An aspartate sits on a helix of Spartinivicinus ribosome modulation factor, its charge right beside a greasy patch of leucine and phenylalanine. That surface was the target, and the binder was a nanobody of 122 residues.

The target sequence: MTKKEAPDQSDTSEMGECSLDDLTNAYQQGYQAGIRTIFNLPPYQHKRLAAAWLAGFDDGLHQYELSISAA

The starting nanobody: QVQLQESGGGLVQAGGSLRLSCAVSGSTSNIFSVGWYRQAPGKQREFVASIGTLGFAKYRDSVKGRFTISRDNAKNTVYLQMNSLKPEDTAVYYCNARSYSGSGSFELLEYWGQGTQVTVSS

The two are predicted to dock like this:
């Protein structure tokens, strides 16, 4: 007997989502902190935004380190 | 405390391949970068590759296209696949991890392994 496809509305993703723009902005803020060697904690509680900020910080700090090396 | 244990070094002919492993243990939650540096006798230690929190890699220009860094989070291990090896790649390869510690301020912490020798013969 065909009986409906009962949808299941689970939706946890709505509360944890962040857009590509938000991740890009967090990365760019971290990059600016890293290249300027500004050592502040990531200014985000959201795990993915903090991770993006830290990735940017790592890249910015790496770029700073290259700029002070004679190579 | 973070501990790093490298393995996979050895002797290989030019054109050959090796895969280095860096097992990461201890207090790993704040690690934001794991990577590889190398040092040949009489030279400064130099950056080779690293992988960050989003899984994107950075490489020294001279190894791009030949080396690949990757991470297996289930094993807390970072790998460096080294292909098309050249004699100038001969060095001790060190695993490096960067982490932070602090409340209200960022204190950068760096950890180093003991190194693994890679020797590429012509």
């Amino acid at each position: 007997m065909t009986k409906k496809e009962a949808p299941d509305q689970s939706d946890t993703s709505e509360m944890g989502e962040c857009s590509l723009d938000d991740l890009t902005n967090a990365y760019q803020q971290g990059y600016q902190a890293g290249i300027r060697t500004i050592f502040n904690l990531p200014p985000y509680q959201h795990k993915r935004l903090a991770a993006a900020w830290l990735a940017g910080f790592d890249d910015g700090l790496h770029q700073y380190e290259l700029s002070i090396s004679a190579a | 405390q973070v501990q790093l244990q490298e393995s996979g070094g050895g002797l290989v002919q030019a054109g050959g391949s090796l895969r280095l492993s860096c097992a990461v243990s201890g207090s790993t939650s704040n690690i934001f970068s794991v990577g590889w540096y190398r040092q040949a006798p009489g030279k400064q230690r130099e950056f080779v590759a690293s992988i960050g929190t989003l899984g994107f890699a950075k490489y020294r220009d001279s190894v791009k296209g030949r080396f690949t860094i990757s991470r297996d989070n289930a094993k807390n291990t970072v790998y460096l696949q080294m292909n098309s090896l050249k004699p100038e790649d001969t060095a001790v390869y060190y695993c490096n991890a960067r982490s932070y510690s602090g409340s209200g301020s960022f204190e950068l912490l760096e950890y180093w392994g003991q190194g693994t020798q890679v020797t590429v013969s012509s």

Numbering runs sequentially along each chain, without an antibody scheme, and every edit was to the binder. Nothing was measured in a lab: both the structures and the verdict on each variant were computed.

## Variant 1: positions 32 and 98

We begin with p.Phe32Met/p.Arg98His. Phe32 in CDR1 lay against target Leu54, Phe57 and Asp58, our aspartate, while Arg98 in CDR3 formed a salt bridge with target Glu65. Carrying these edits, the binder was predicted to be severely impaired relative to the start. No reliable pose emerged. Histidine, short and mostly neutral, may have been unable to keep the bridge.

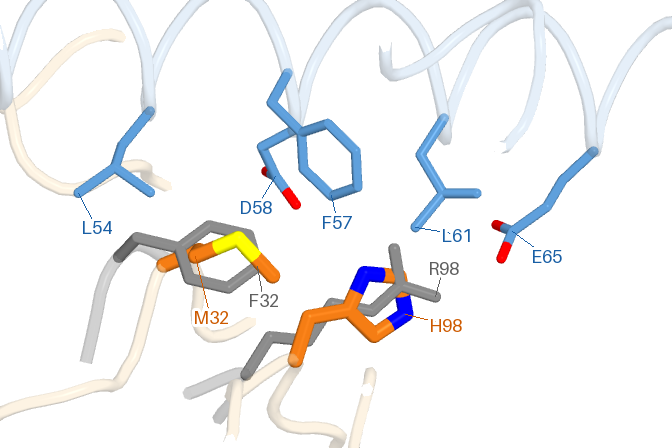
Here is p.Phe32Met/p.Arg98His, old side chains gray and new ones orange, with target Leu54, Phe57, Asp58 and Glu65 in blue. Here and below, any dashes link polar atoms that lie close in one sampled model; some don't hold up in repeat predictions, and the text doesn't count them.

## Variant 2: positions 32 and 106

In p.Phe32Tyr/p.Phe106Gln, the same CDR1 ring gained a hydroxyl, and an amide replaced a CDR3 ring that touched target Phe39, Asn40, Leu41 and Phe57. The prediction left the starting design as much the better binder. The variant could not be placed with confidence; glutamine was probably a poor partner for that largely hydrophobic patch.

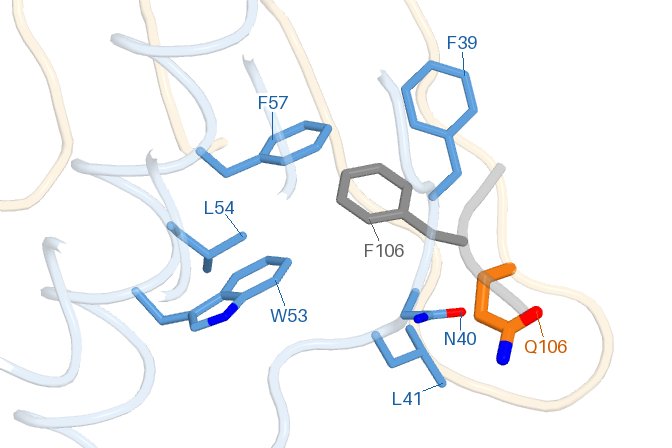
The edit p.Phe106Gln is laid onto the earlier pose beside target Phe39, Leu41 and Phe57.

## Variant 3: positions 50, 54 and 98

Next came p.Ser50Thr/p.Leu54Arg/p.Arg98Lys. In CDR2, Ser50 had no steady partner and Leu54 rested on target Ala52 and Ala55; Arg98 held its salt bridge. The computed result was a steep regression from the start, with no trustworthy pose. Alanines offer an arginine no countercharge, and lysine keeps arginine's charge without its geometry, so either could have contributed.

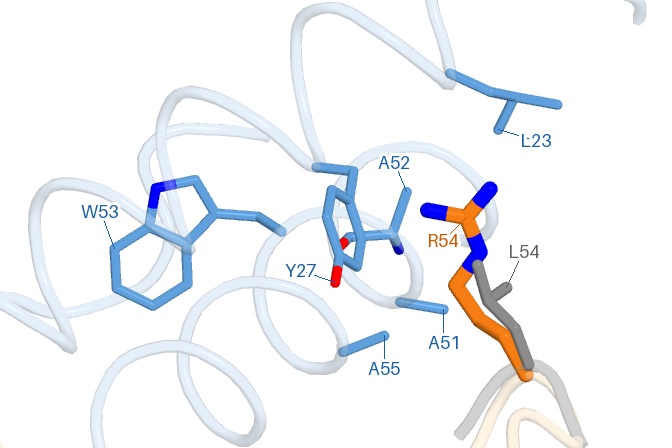
Overlaid on the earlier pose, p.Leu54Arg appears with target Tyr27, Ala52 and Ala55.

## Variant 4: positions 32 and 53

With p.Phe32Glu/p.Thr53Ser, an acid replaced the ring lying on target Leu54, Phe57 and Asp58. CDR2's Thr53, hydrogen-bonded to the backbone of target Ala51, lost a methyl group. The modelled interface was plausibly more stable, and this became the best design so far.

The pose shifted. Glu32 lay along target Leu54, Ala55 and Asp58 and hydrogen-bonded to the Ala55 backbone, while Ser53 only grazed that alanine. Framework Tyr37 gained a hydrogen bond to target Glu65, and binder Phe47 and Ser50 reached target Leu66 and His62, respectively. Binder Lys58 gave up its salt bridges to target Asp58 and Asp59, and binder Tyr100 left target Leu41. An acid beside an aspartate is hardly an obvious gain, so the benefit may have come from the overall reseating.

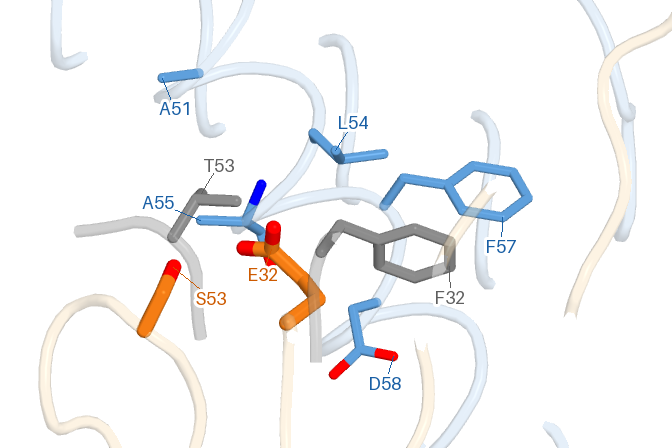
The pair p.Phe32Glu/p.Thr53Ser is shown with target Ala51, Leu54, Ala55 and Asp58.

## Variant 5: positions 56 and 100

On that new background, p.Phe56Ser/p.Tyr100Ser replaced two rings. Phe56 in CDR2 leaned on target Tyr27; Tyr100 in CDR3 covered target Leu54, Phe57 and Asp58, hydrogen-bonding to the last. The thing to know about this pair is that it greatly weakened the predicted interaction. The pose became uncertain, plausibly because serines were too small to cover those surfaces.

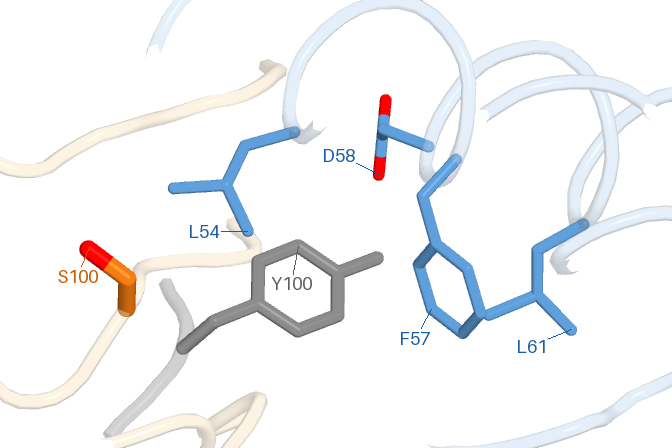
This view shows p.Tyr100Ser with target Leu54, Phe57 and Asp58.

## Variant 6: positions 53, 56 and 102

Before p.Ser53Asp/p.Phe56Trp/p.Gly102Glu, Ser53 brushed target Ala55, Phe56 met target Tyr27, and CDR3's Gly102 skimmed target Leu41. For this variant, binding was expected to be far weaker than that of the best design so far. Glu102 reached target Pro42, but neither Asp53 nor Trp56 held a steady contact. Binder Leu54 also left target Tyr27, and binder Lys58 left target Gln63, suggesting that CDR2 had loosened.

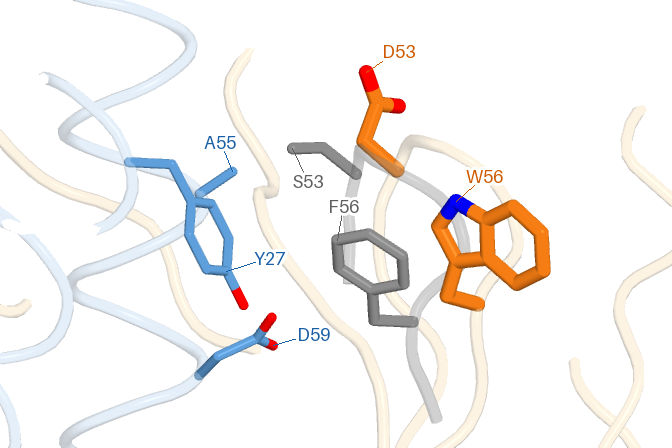
Target Tyr27, Ala55 and Asp59 accompany p.Ser53Asp/p.Phe56Trp.

## Variant 7: positions 33 and 106

Now consider p.Ser33Val/p.Phe106Lys. Ser33 in CDR1 hydrogen-bonded to target Asp58, and Phe106 sat among target Phe39, Asn40, Leu41, Trp53, Leu54 and Phe57. Carrying both edits, the binder was heavily impaired in predicted binding and had no dependable pose. Valine lacks a hydroxyl and lysine brings charge to a greasy pocket; both were likely costs.

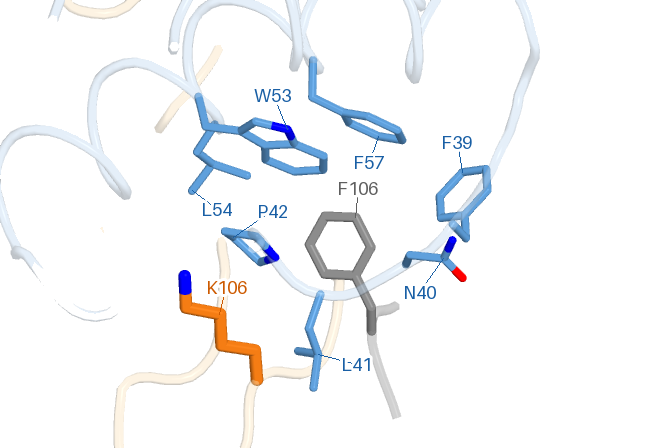
Placed on the earlier pose, p.Phe106Lys is seen with target Phe39, Trp53 and Phe57.

## Variant 8: positions 33 and 100

The edits p.Ser33Gly/p.Tyr100Val changed two residues that hydrogen-bonded to target Asp58. Had they gone ahead, the best design so far would have been by far the better predicted binder. No convincing pose was found. Neither replacement has a hydroxyl, which may have left the aspartate short of partners.

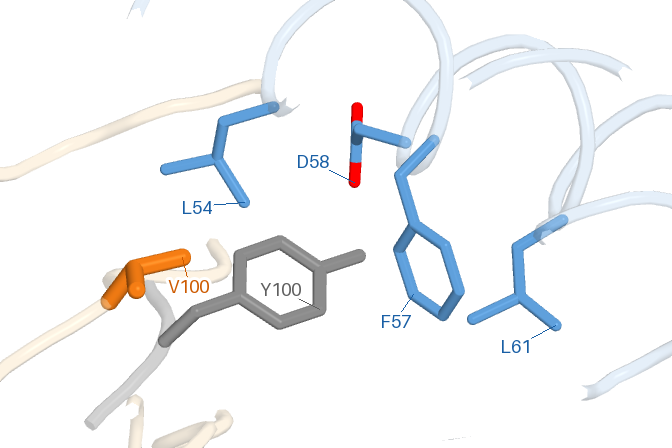
The earlier pose carries p.Tyr100Val beside target Leu54, Phe57 and Asp58.

## Variant 9: positions 33, 52 and 98

All three loops changed in p.Ser33Gly/p.Gly52Glu/p.Arg98Gly. Ser33 bonded to target Asp58, Gly52 just reached target Asp59, and Arg98 lay on target His62 while pairing with Glu65. The prediction was a major regression, without a credible pose. Removing partners for two target acids while adding an acid near another probably suited this helix badly.

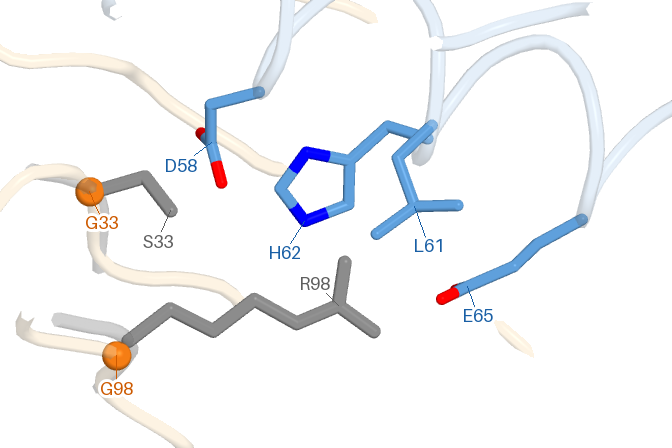
Superimposed on the earlier pose, p.Ser33Gly/p.Arg98Gly appears with target Asp58, His62 and Glu65.

## Variant 10: positions 53 and 56

Within CDR2, p.Ser53Ile/p.Phe56Tyr enlarged the serine grazing target Ala55 and added a hydroxyl to the ring on target Tyr27. The computed interface was plausibly less stable. Ile53 still only grazed the alanine, and Tyr56 kept target Tyr27 while adding Asp59. These contacts did not explain the decline.

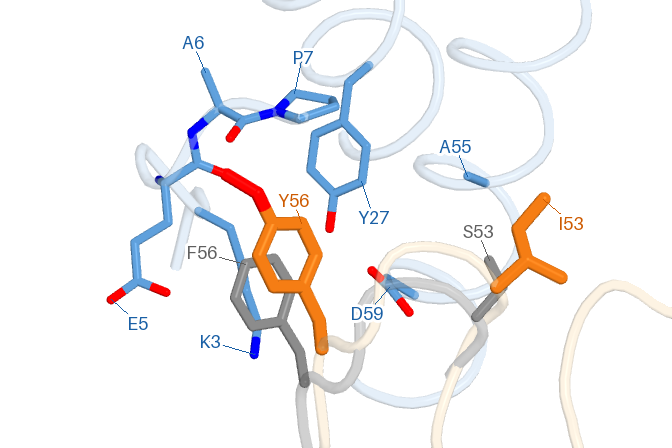
Here p.Ser53Ile/p.Phe56Tyr is drawn with target Tyr27, Ala55 and Asp59.

## Variant 11: positions 54 and 106

Larger aromatics arrived with p.Leu54Tyr/p.Phe106Trp. Binder Leu54 touched target Tyr27 and Ala55, and Phe106 occupied the pocket around target Phe39 and Trp53. What matters about this pair is that it weakened the predicted interaction.

Yet Tyr54 spread onto the target's N-terminal stretch, Lys4 through Pro7, and Trp106 hydrogen-bonded to the backbone of target Phe39 and Asn40. Binder Thr28 and Arg71 also reached target Met1. The added contacts left the loss unexplained, a reminder that touching more need not mean fitting better.

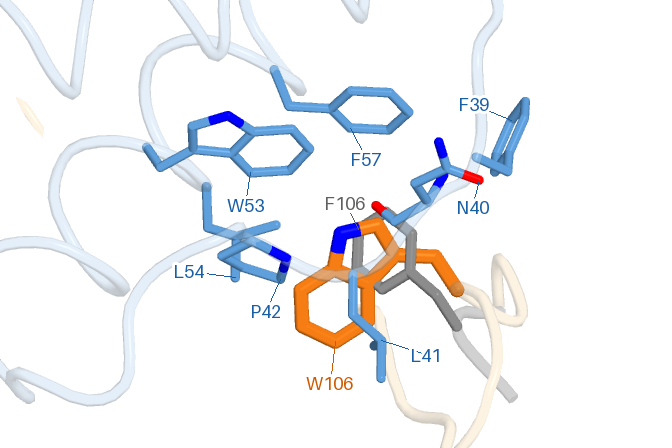
The edit p.Phe106Trp is shown among target Phe39, Asn40, Trp53 and Phe57.

## Variant 12: positions 53 and 56

In p.Ser53Tyr/p.Phe56Ile, the serine near target Ala55 became a ring, and the ring on target Tyr27 became a branched chain. We would expect much weaker binding here than from the best design so far. Tyr53 settled on target Ala51 and Ala55, and Ile56 kept target Tyr27, but binder Lys58 no longer packed against target His62 and Gln63. Local gains may have come at the expense of CDR2's far end.

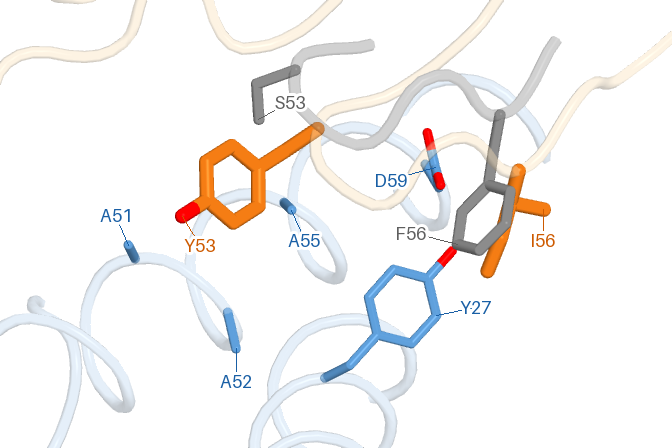
Target Tyr27, Ala51 and Ala55 frame p.Ser53Tyr/p.Phe56Ile.

## Variant 13: positions 32 and 106

Then came p.Glu32Trp/p.Phe106Tyr. Glu32 lay along the target helix, bonded to the backbone of its Ala55, and Phe106 filled the hydrophobic pocket. With these edits, the binder was sharply impaired in modelled binding and could not be reliably positioned. Tryptophan may have crowded the helix, or the tyrosine hydroxyl may have been buried without a partner.

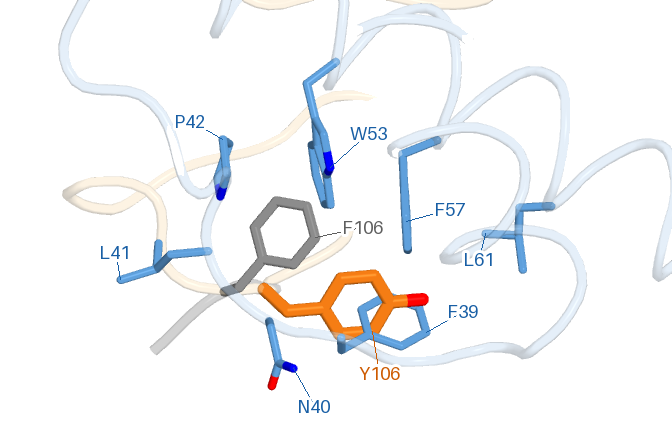
Set onto the earlier pose, p.Phe106Tyr appears with target Phe39, Trp53, Phe57 and Leu61.

## Variant 14: positions 98 and 106

Both edits in p.Arg98Thr/p.Phe106Leu fell in CDR3, at the arginine engaging target His62 and Glu65 and at the pocket ring. The best design so far remained the better predicted binder by a wide margin.

Leu106 nestled against target Phe39, Trp53, Leu54 and Phe57, with a backbone-to-backbone hydrogen bond to Phe39, but Thr98 merely brushed target Asp58. The pose moved, and binder Tyr37, Ser50 and Lys58 lost contacts with target Glu65, His62 and Gln63, respectively. That pattern suggested the missing arginine as the likelier cause.

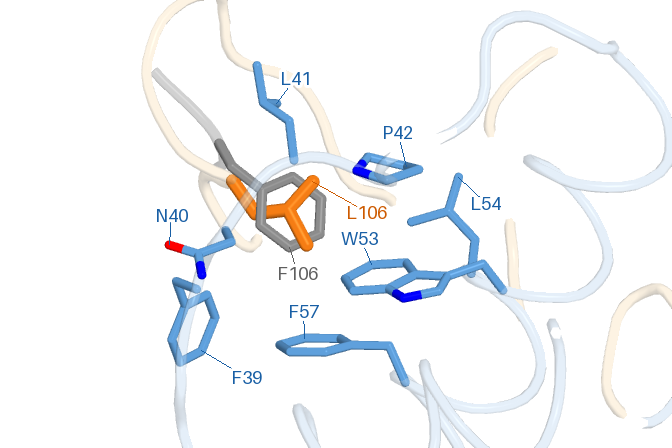
This close-up shows p.Phe106Leu with target Phe39, Trp53, Leu54 and Phe57.

## Variant 15: positions 98 and 106

The same salt-bridging arginine and pocket ring changed in p.Arg98Leu/p.Phe106Tyr. Against the target, this was a large computed regression, and the pose was unresolved. Leucine cannot pair with a glutamate, and the hydroxyl may again have suited the pocket poorly.

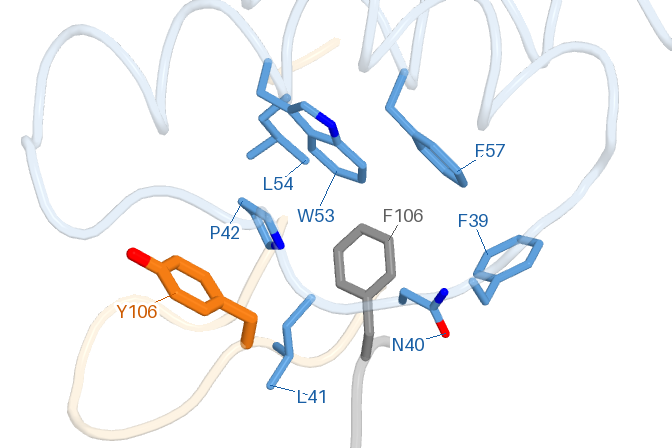
Target Phe39, Trp53, Leu54 and Phe57 surround p.Phe106Tyr, overlaid on the earlier pose.

## Variant 16: positions 50, 106 and 108

Take p.Ser50Asn/p.Phe106Leu/p.Leu108Met. Ser50 rested on target His62, Phe106 sat in its pocket, and CDR3's Leu108 lightly touched target Phe39 and Leu61. After these edits the predicted interface was plausibly more stable, and all three were carried forward in the best design so far.

Asn50 added a hydrogen bond to target His62. Leu106 repeated the packing and backbone bond of variant 14, while Met108 stayed marginal. Target Lys4 gained a salt bridge with binder Glu32 and a contact with binder Ser53, and framework Arg71 met target Met1. No single edit could be credited, but leucine was evidently acceptable in the pocket, strengthening the suspicion that losing Arg98 had hurt variant 14.

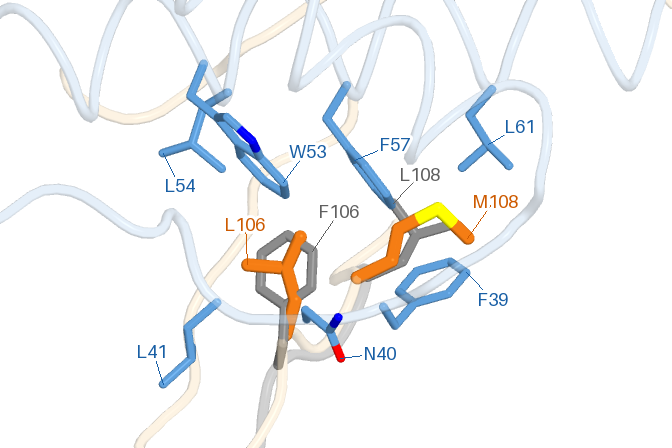
The edits p.Phe106Leu/p.Leu108Met are drawn with target Phe39, Trp53, Phe57 and Leu61.

## Variant 17: positions 54 and 106

From there, p.Leu54Val/p.Leu106Arg changed two binder leucines, one on target Tyr27 and Ala55, the other in the pocket. The point about this pair is that it drastically weakened the modelled interaction. Val54 scarcely reached its old partners, and Arg106 only skimmed target Asn40 and Leu41. The pose shifted, costing Glu32 its salt bridge and hydrogen bond. Valine was probably too short, and arginine too polar for the pocket.

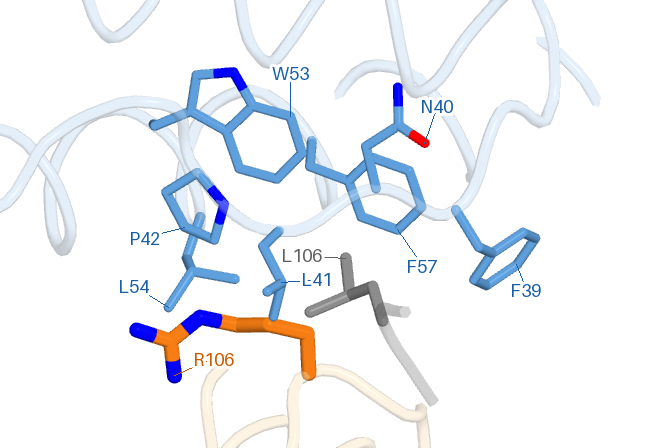
Here p.Leu106Arg appears with target Phe39, Asn40, Leu41 and Trp53.

## Variant 18: positions 32, 33 and 106

The set p.Glu32Phe/p.Ser33Asn/p.Leu106Lys restored the original ring where Glu32 paired with target Lys4, enlarged the serine bonded to target Asp58, and replaced the pocket leucine. Expected binding was far below that of the best design so far, and no firm pose emerged. Charge in the pocket was again a suspect, though the CDR1 edits could have shared the blame.

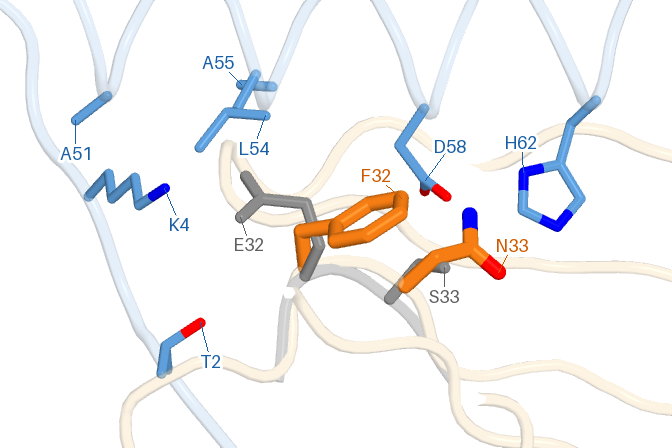
Laid onto the earlier pose, p.Glu32Phe/p.Ser33Asn is shown with target Lys4, Ala55 and Asp58.

## Variant 19: positions 53, 56 and 102

In p.Ser53His/p.Phe56Asp/p.Gly102Tyr, the outgoing residues touched target Lys4, Tyr27 and, faintly, Leu41, respectively. Carrying these edits, the binder was impaired in predicted binding. His53 met target Thr2 and Lys3, and Tyr102 covered target Leu41 and Pro42. However, Asp56 sat close to target Asp59, and Glu32 lost its salt bridge, so electrostatics may have outweighed the new packing.

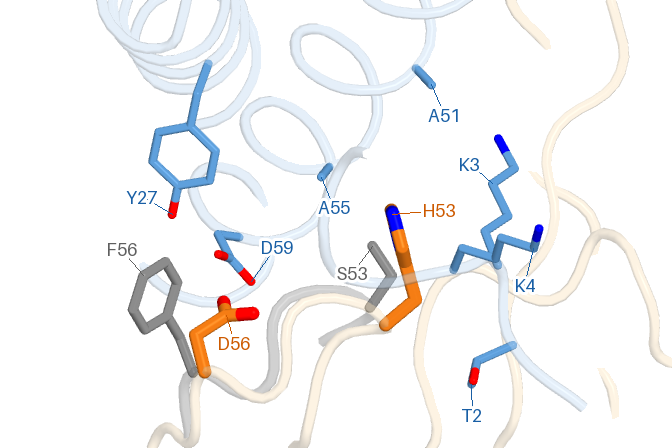
Target Thr2, Lys3, Lys4, Tyr27 and Asp59 accompany p.Ser53His/p.Phe56Asp.

## What the target wanted

The best design overall was variant 16, which carried p.Phe32Glu/p.Ser50Asn/p.Thr53Ser/p.Phe106Leu/p.Leu108Met. It was predicted to bind far better than the start, with a confidently modelled interface.

Its sequence: QVQLQESGGGLVQAGGSLRLSCAVSGSTSNIESVGWYRQAPGKQREFVANIGSLGFAKYRDSVKGRFTISRDNAKNTVYLQMNSLKPEDTAVYYCNARSYSGSGSLEMLEYWGQGTQVTVSS

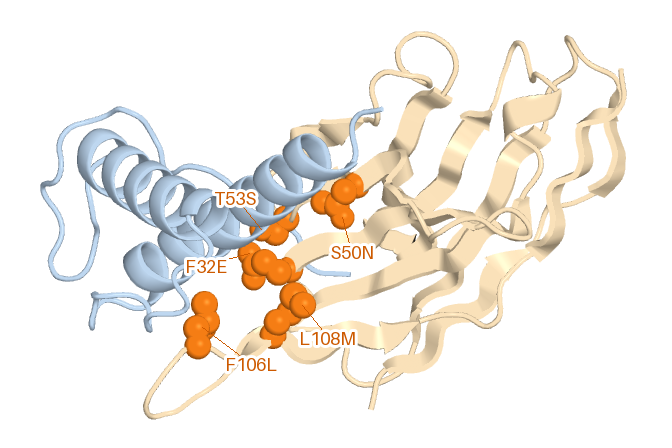
The whole final complex shows the target in pale blue and the binder in pale orange, with side chains that differ from the start as orange spheres.

The predictions favored a moderately sized hydrophobic side chain, leucine or phenylalanine, at binder position 106, facing target Phe39, Trp53, Leu54 and Phe57. Along the target's acidic helix they favored polar partners: binder Ser33 and Tyr100 for Asp58, binder Arg98 and Tyr37 for Glu65, binder Asn50 for His62, and binder Lys58 for Gln63. They also favored Glu32 within reach of target Lys4, a small serine at binder position 53, and the binder's hydrophobic Leu54 and Phe56 against target Tyr27.

Because edits always came in groups, each preference remained an inference. With that caution, the predictions argued against charged or polar side chains at binder position 106, against replacing Ser33, Arg98 or Tyr100, against acids near target Asp59, and against adding bulk to CDR2 merely to touch more of the target.